# Minibinder mutations against glycine cleavage system H protein

The target is glycine cleavage system H protein, the lipoyl-bearing carrier that shuttles intermediates between the enzymes of glycine breakdown.

Target sequence: MSRFPEDLRYSEEHEWVRGGNGNTVRIGITDFAAEALGDIVYVSLPTVGEEIAAGDSCGELESTKSVSELYAPVAGMVTAVNDALADAPETVNTDPYGDGWLFEVEVADLAGLEALLDAEAYAELTA

Starting binder sequence: SNAEEAEERFIRKMREFLQAAPAIKDPKLKRETAAFGVSLYEAFLKGGLPISERTQERLKAHINYFEKVVANQ

Computed backbone of the complex, before any changes:
Amino acid sequence: MSRFPEDLRYSEEHEWVRGGNGNTVRIGITDFAAEALGDIVYVSLPTVGEEIAAGDSCGELESTKSVSELYAPVAGMVTAVNDALADAPETVNTDPYGDGWLFEVEVADLAGLEALLDAEAYAELTA
Amino acid sequence: SNAEEAEERFIRKMREFLQAAPAIKDPKLKRETAAFGVSLYEAFLKGGLPISERTQERLKAHINYFEKVVANQ
Repeated sequence: MSRFPEDLRYSEEHEWVRGGNGNTVRIGITDFAAEALGDIVYVSLPTVGEEIAAGDSCGELESTKSVSELYAPVAGMVTAVNDALADAPETVNTDPYGDGWLFEVEVADLAGLEALLDAEAYAELTA
Repeated sequence: SNAEEAEERFIRKMREFLQAAPAIKDPKLKRETAAFGVSLYEAFLKGGLPISERTQERLKAHINYFEKVVANQ
């Protein structure tokens, strides 16, 4: 149906959000964004324990072509970052929805995910 | 600052150079181009300008990328 995973929510800044683990959500970028950026060579991720607000700039992705800001798709406290990307940032390109995840956030309320796009709406945004 | 401007100009120039390397079909030329990119990043790291820890991490990440290109026949 949609070319994007149906179990995820999406921001207009091309981040995906995976829920389903209590109030902890996992965040990454879509394959669409990864392809547009090109080979990822460096990621700057938020700090574990940091509080972020939805829409905050909380990191960067640097490719061979450009640097893009990473925006928080939801508010909450950062509980984990993907340390493997320090040595293997290309995983963002090769497995964007799996091992290429970026960070996790504990949200106070899952209702904030309702503001995000579903896969069909995101597919329309990227058409 | 002048140091931050020099960092940004260098990184922009190296990014322009890097865009060409992955597309090179001739394996020898690809390796030589990538090795040159590594030498330029290393020279910038040694150049004596005060550079932020973040920029050091970025430069090391670019070196790692090109070293993988060199190793991949």

The site on the target spans strand residues, including Val41, Tyr42, Glu60 and Glu62, a loop from Thr64 to Ser66, and a helical patch bearing Asp87 and Glu90. The 73-residue minibinder faces it with helices 1 and 3.

All complexes and binding outcomes here are computed predictions, not measurements. Each round mutates the template, meaning the best design so far, and is judged against it.

## Round 1: R15D, R54T, K68R

Introducing R15D, R54T and K68R lowers predicted affinity. In the template, binder Arg15, Arg54 and Lys68 form salt bridges with target Glu62, Glu60 and Glu90, respectively. The variant cannot be placed reliably. An aspartate facing target Glu62 may be repelled, but no mutation is tested alone. The starting design remains the template.

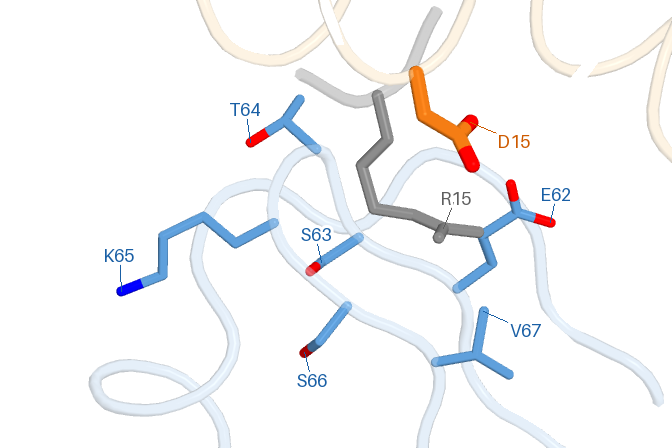
R15D beside target Glu62 to Val67, with the old side chain gray, the new one orange and target residues blue. Here and below, any dashes link polar atoms that lie close in one sampled model; the description keeps to bonds found in a majority of the models.

## Round 2: I11E, R54K, K68H

The variant with I11E, R54K and K68H shows a large predicted affinity gain. Binder Lys54 keeps the salt bridge to target Glu60. Position 11 gives up a faint contact with target Glu62, and position 68 loses its links to target Asp87 and Glu90.

Elsewhere, binder Arg15 gains packing against target Glu62 and Val67 and a hydrogen bond to the Lys65 backbone, while binder Tyr65 stops packing against target Asp39. A better-seated Arg15 may explain the gain, though no single mutation can be credited. All three enter the template.

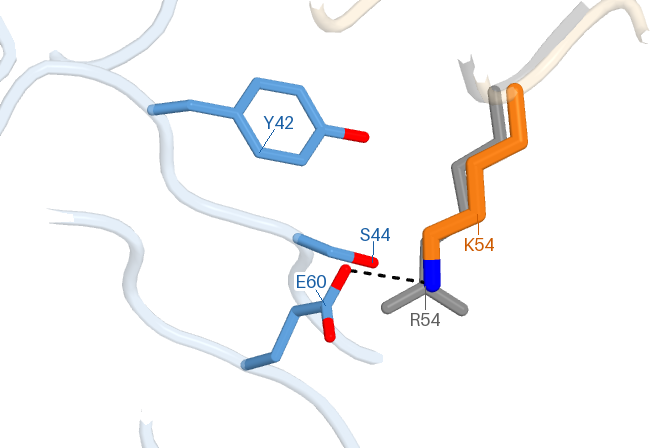
R54K with target Tyr42, Ser44 and Glu60.

## Round 3: L18S

Per the model, binding after L18S moves sharply downward. Binder Leu18, on helix 1, rests against target Val41, Glu62 and Thr64, and the serine variant has no dependable docked arrangement. Serine is probably too small and polar to replace that nonpolar packing. Leu18 stays.

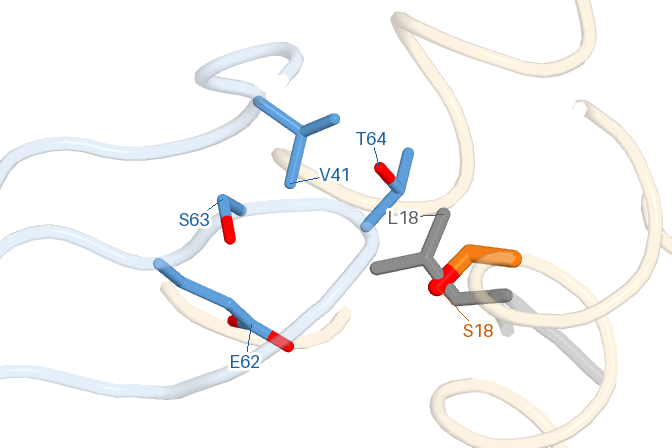
L18S overlaid on the template's pose, near target Val41, Glu62 and Thr64.

## Round 4: R58E

Swapping in R58E is expected to leave a much weaker binder. Binder Arg58, on helix 3, lies against target Tyr42 and pairs with Glu62. The variant's placement is uncertain, but the reversed charge likely turns attraction into repulsion. The template keeps Arg58.

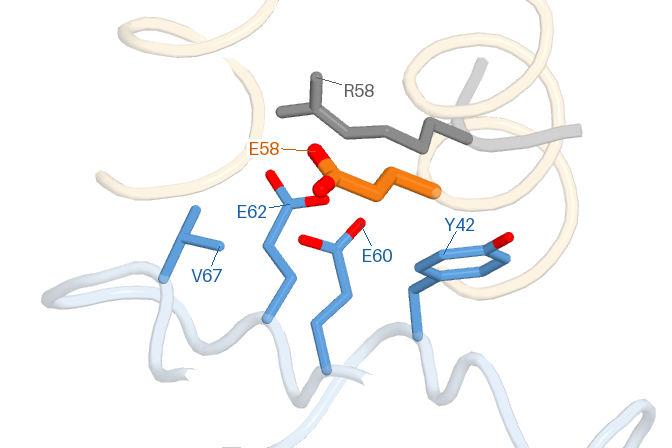
R58E overlaid on the template's pose, near target Tyr42, Glu60 and Glu62.

## Round 5: K13G, H68K, N72A

With K13G, H68K and N72A, predicted binding improves greatly. Unlike histidine, the restored binder Lys68 hydrogen-bonds to the target Asp87 backbone and forms a salt bridge with Glu90. Binder positions 13 (helix 1) and 72 (a loop) make no lasting target contact before or after.

Binder His62 also gains contact with target Val41, while binder Glu57 loses its hold on target Tyr42 and binder Arg15 its packing against target Glu62. The long, positive lysine is a plausible contributor, though it is not isolated. All three mutations carry forward.

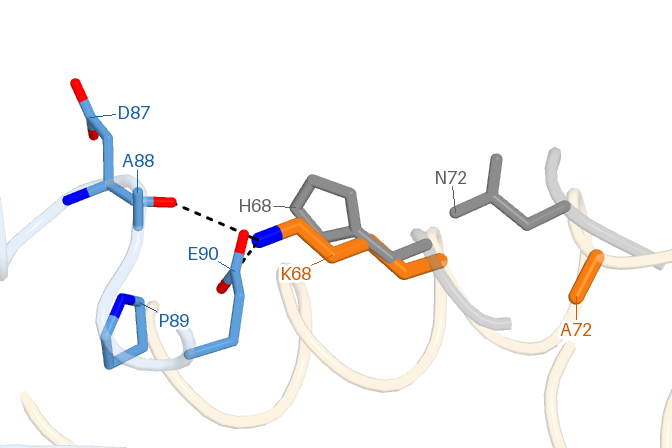
H68K and N72A with target Asp87 to Glu90.

## Round 6: R15Q

Introducing R15Q decreases modelled affinity. Binder Arg15, on helix 1, pairs with target Glu62, hydrogen-bonds to the Ser63 and Thr64 backbone, and leans on Ser66 and Val67. Glutamine touches target Glu62 and Val67 and keeps the Ser63 bond, but loses the salt bridge and the Thr64 bond. Charge and reach both seem to matter, and Arg15 stays.

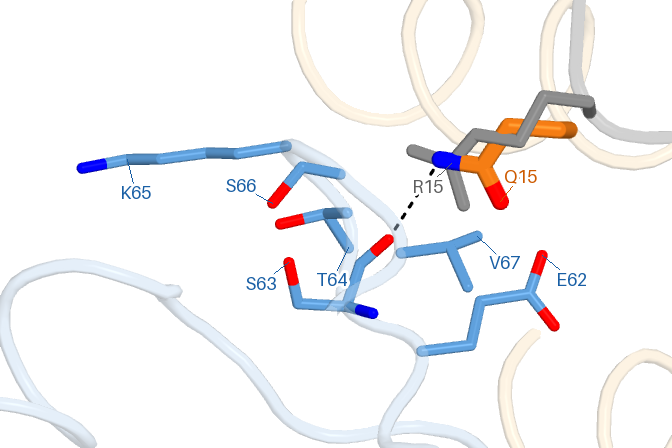
R15Q with target Glu62 to Val67.

## Round 7: R15F, L18V, H62R

The R15F, L18V and H62R variant shows a large predicted affinity loss. No trustworthy complex emerges. Phenylalanine cannot make the polar bonds of binder Arg15, and valine has less reach than Leu18. Arginine may also fit poorly where binder His62 touches target Val41 and hydrogen-bonds to Glu62. Any of these could contribute, and none is kept.

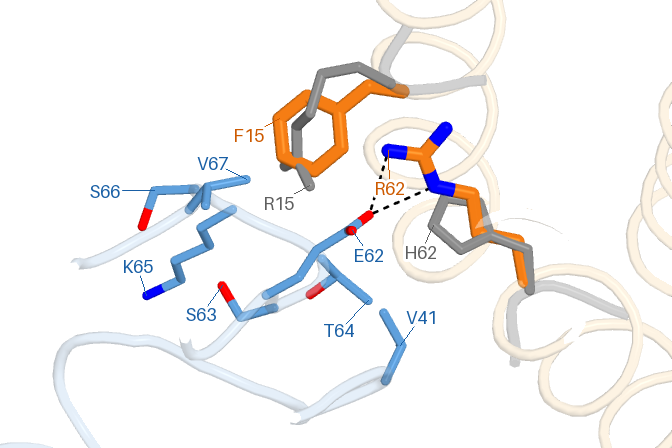
R15F and H62R with target Val41 and Glu62 to Val67.

## Round 8: K54H, R58V, Y65P

Per the model, binding after K54H, R58V and Y65P falls far below the template's. The variant's position on the target is unresolved. It lacks the binder charges that pair with target Glu60 and Glu62, as well as the tyrosine ring covering target Val41 and Thr64. Proline may additionally distort helix 3. The template stands.

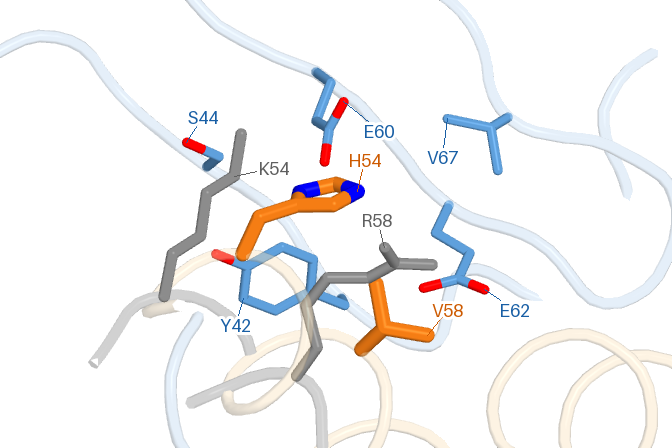
R58V and K54H overlaid on the template's pose, near target Tyr42, Glu60 and Glu62.

## Round 9: N64K

Swapping in N64K is predicted to leave an about equally good binder. Binder Asn64, on helix 3, hydrogen-bonds to the target Asp87 backbone, whereas lysine forms a salt bridge with that residue. Binder Arg58 also gains packing against target Glu62. One polar contact apparently replaces another of similar worth, and Asn64 stays.

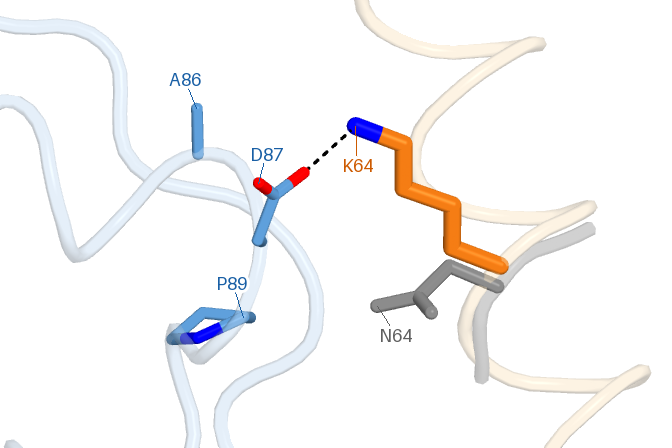
N64K with target Ala86, Asp87 and Pro89.

## Round 10: R15K

With R15K, computed binding suffers. Lysine only grazes target Glu62, losing arginine's salt bridge and backbone bonds. Binder Gln19 also loses its hydrogen bond to the target Lys65 backbone, and binder His62 its packing against target Glu62. Positive charge alone seems insufficient here, probably because arginine's flat guanidinium group can bond to several partners across a wider span. The template keeps Arg15.

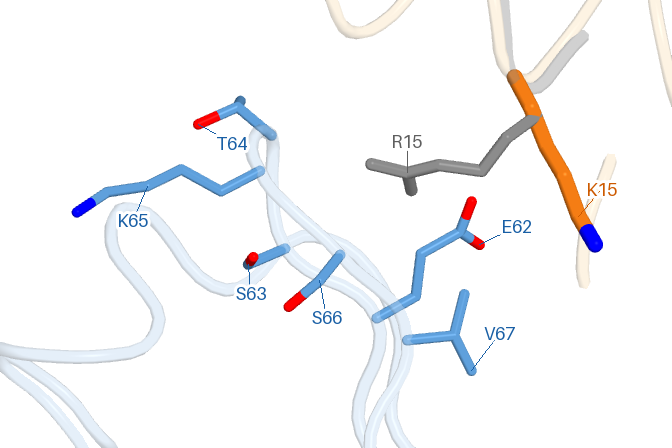
R15K with target Glu62 to Val67.

## Round 11: A61G, H62M, Y65A

Introducing A61G, H62M and Y65A greatly decreases predicted affinity. In the template, binder Ala61 meets target Tyr42, binder His62 bonds to target Glu62, and binder Tyr65 covers target Val41 and Thr64. The variant cannot be docked with confidence. Reduced packing, a missing hydrogen bond and a helix loosened by glycine are all possible causes. The template is unchanged.

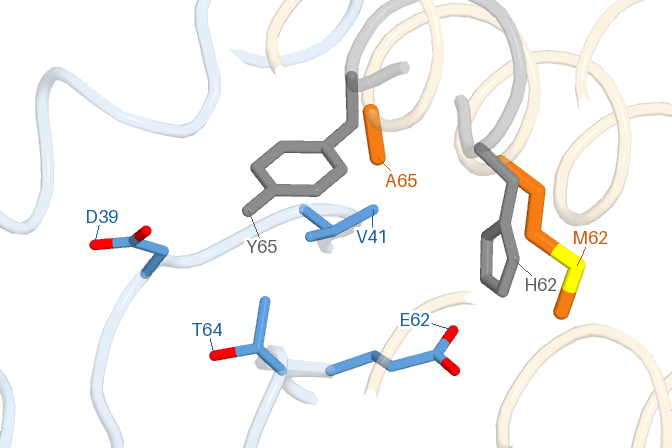
Y65A and H62M overlaid on the template's pose, near target Asp39, Val41, Glu62 and Thr64.

## Round 12: R58K

The R58K variant is roughly at parity in predicted affinity. Binder Lys58 still lies against target Tyr42, and the salt bridge shifts from target Glu62 to Glu60. Together with R58E, this suggests that the position needs a long, positive side chain, with either glutamate serving as partner. Arg58 stays.

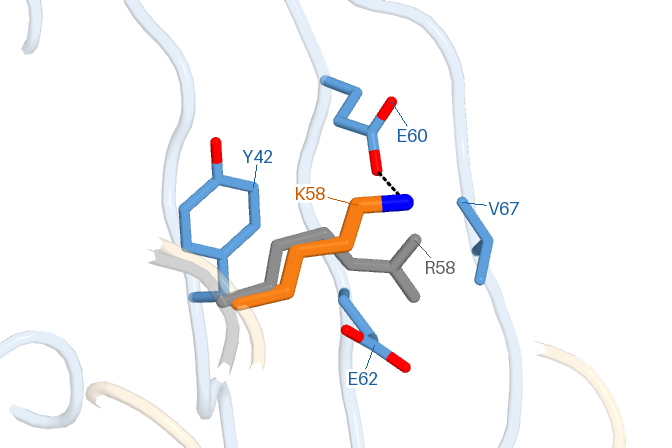
R58K with target Tyr42, Glu60, Glu62 and Val67.

## Round 13: N64V

Per the model, binding after N64V moves neither clearly up nor down. Valine gives up the hydrogen bond to target Asp87 and merely brushes that residue. As with N64K, binder position 64 appears to contribute little. The template keeps Asn64.

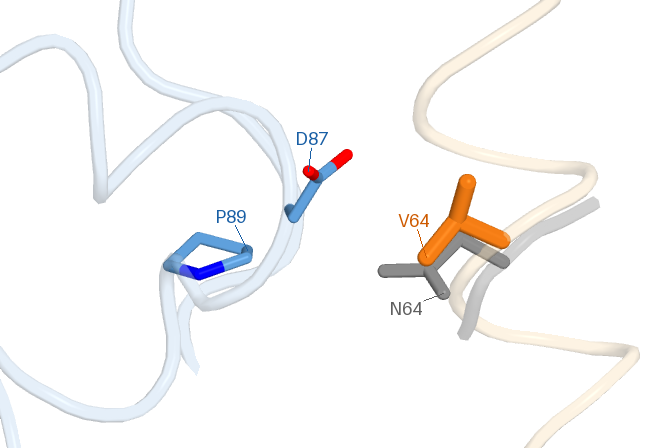
N64V with target Asp87 and Pro89.

## Round 14: P22S

Swapping in P22S is expected to make a stronger binder. Binder Pro22 hardly reaches target Thr64, while serine settles against it. Binder Arg15 regains packing against target Glu62, and binder His62 loses contact with target Val41. Proline lacks the backbone NH used in helical hydrogen bonds, so replacing it may let helix 1 sit better along the target loop. P22S joins the template.

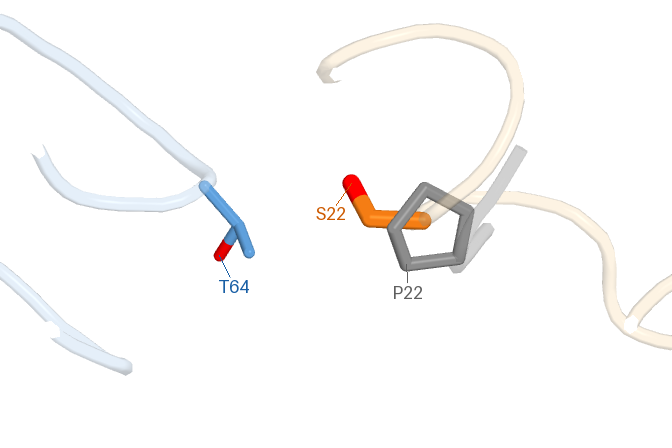
P22S with target Thr64.

## Round 15: K54M, E57D, R58N

With K54M, E57D and R58N, predicted binding suffers. Binder Met54 loses the salt bridge to target Glu60 and only skims Tyr42, as binder position 57 does before and after. Binder Asn58 still meets target Tyr42, but a hydrogen bond to Glu62 replaces arginine's salt bridges, which in this template reach both Glu60 and Glu62. Lost positive charge is the likely cost, and the template stands.

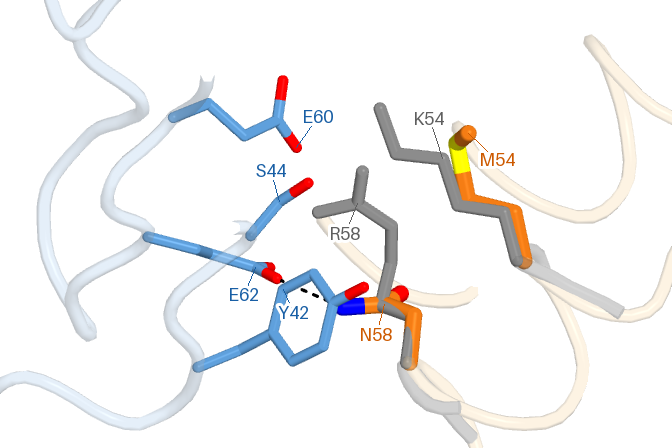
R58N and K54M with target Tyr42, Ser44, Glu60 and Glu62.

## Round 16: R15L, L18Y, H62W

Introducing R15L, L18Y and H62W sharply decreases modelled affinity. Binder Leu15 retains only packing against target Glu62, binder Tyr18 makes no persistent contact, and binder Gln19 loses its bond to target Lys65.

Binder Trp62 keeps the hydrogen bond to target Glu62 and spreads onto Val41, Ser63 and Thr64. Binder Ala61 and Tyr65 also gain contacts with target Val41 and Asp39, respectively. These additions on helix 3 apparently cannot offset the losses on helix 1. None of the mutations is kept.

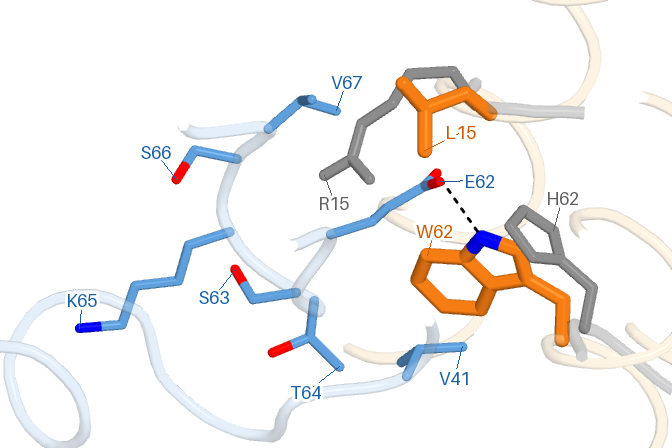
R15L and H62W with target Val41 and Glu62 to Val67.

## Round 17: E57A, R58K, K68L

The E57A, R58K and K68L variant shows a predicted affinity loss. Binder position 57 remains marginal, and Lys58 keeps target Tyr42 and Glu60 as partners but drops Glu62. Binder Leu68 loses the bond to target Asp87 and the salt bridge to Glu90. Since R58K alone is neutral on an earlier template, K68L is a reasonable but unproven suspect. The template is unchanged.

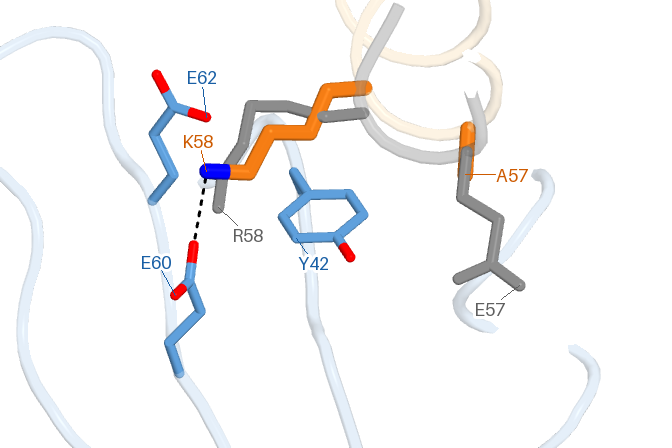
R58K and E57A with target Tyr42, Glu60 and Glu62.

## Round 18: E4R, S22P, K30A

Per the model, binding after E4R, S22P and K30A drops steeply. Binder positions 4 (helix 1) and 30 (helix 2) have no stable target contact in either design. Binder Pro22 still meets target Thr64, and binder Glu57 gains a hydrogen bond to target Tyr42, so the contacts do not explain the drop. A penalty for proline would agree with round 14, though the other mutations may contribute. None carries forward.

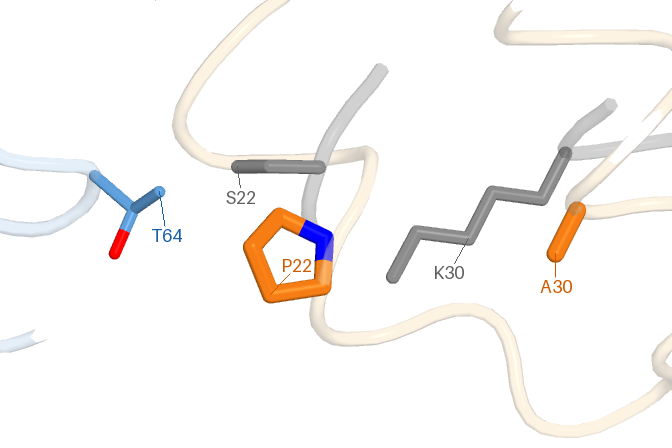
S22P and K30A with target Thr64.

## The best design

The round 14 template ranks best overall, with predicted binding far better than the start's. It carries I11E, K13G, P22S, R54K and N72A.

Final binder sequence: SNAEEAEERFERGMREFLQAASAIKDPKLKRETAAFGVSLYEAFLKGGLPISEKTQERLKAHINYFEKVVAAQ

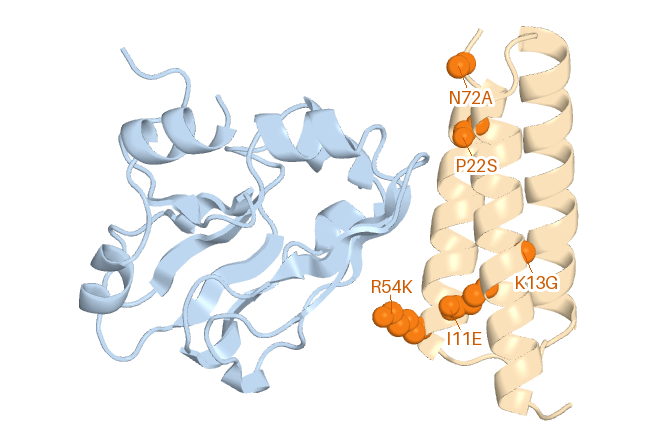
The whole final complex, with the target pale blue, the binder pale orange and side chains that differ from the start as orange spheres.

## What this target wants from a binder

The predictions favor positive side chains facing the target's glutamates, with close packing between them. On binder helix 1, they favor arginine specifically at position 15, where it pairs with target Glu62 and bonds to the backbone from Ser63 to Lys65. Binder Leu18 supplies nonpolar packing, Gln19 bonds to the target loop, and serine is preferred to proline at position 22.

On binder helix 3, the favored pattern is a positive residue at 54 for target Glu60, arginine or lysine at 58 beside target Tyr42, and lysine at 68 for target Asp87 and Glu90. Binder Ala61, His62 and Tyr65 fill the middle of this face. Of these helix 3 positions, only 58 is tested alone, so the others are less certain. Binder position 64 tolerates asparagine, lysine or valine.

The predictions disfavor acidic or neutral replacements for the charge-pairing residues, even lysine at 15, a small polar residue at 18, and proline in the contacting helices.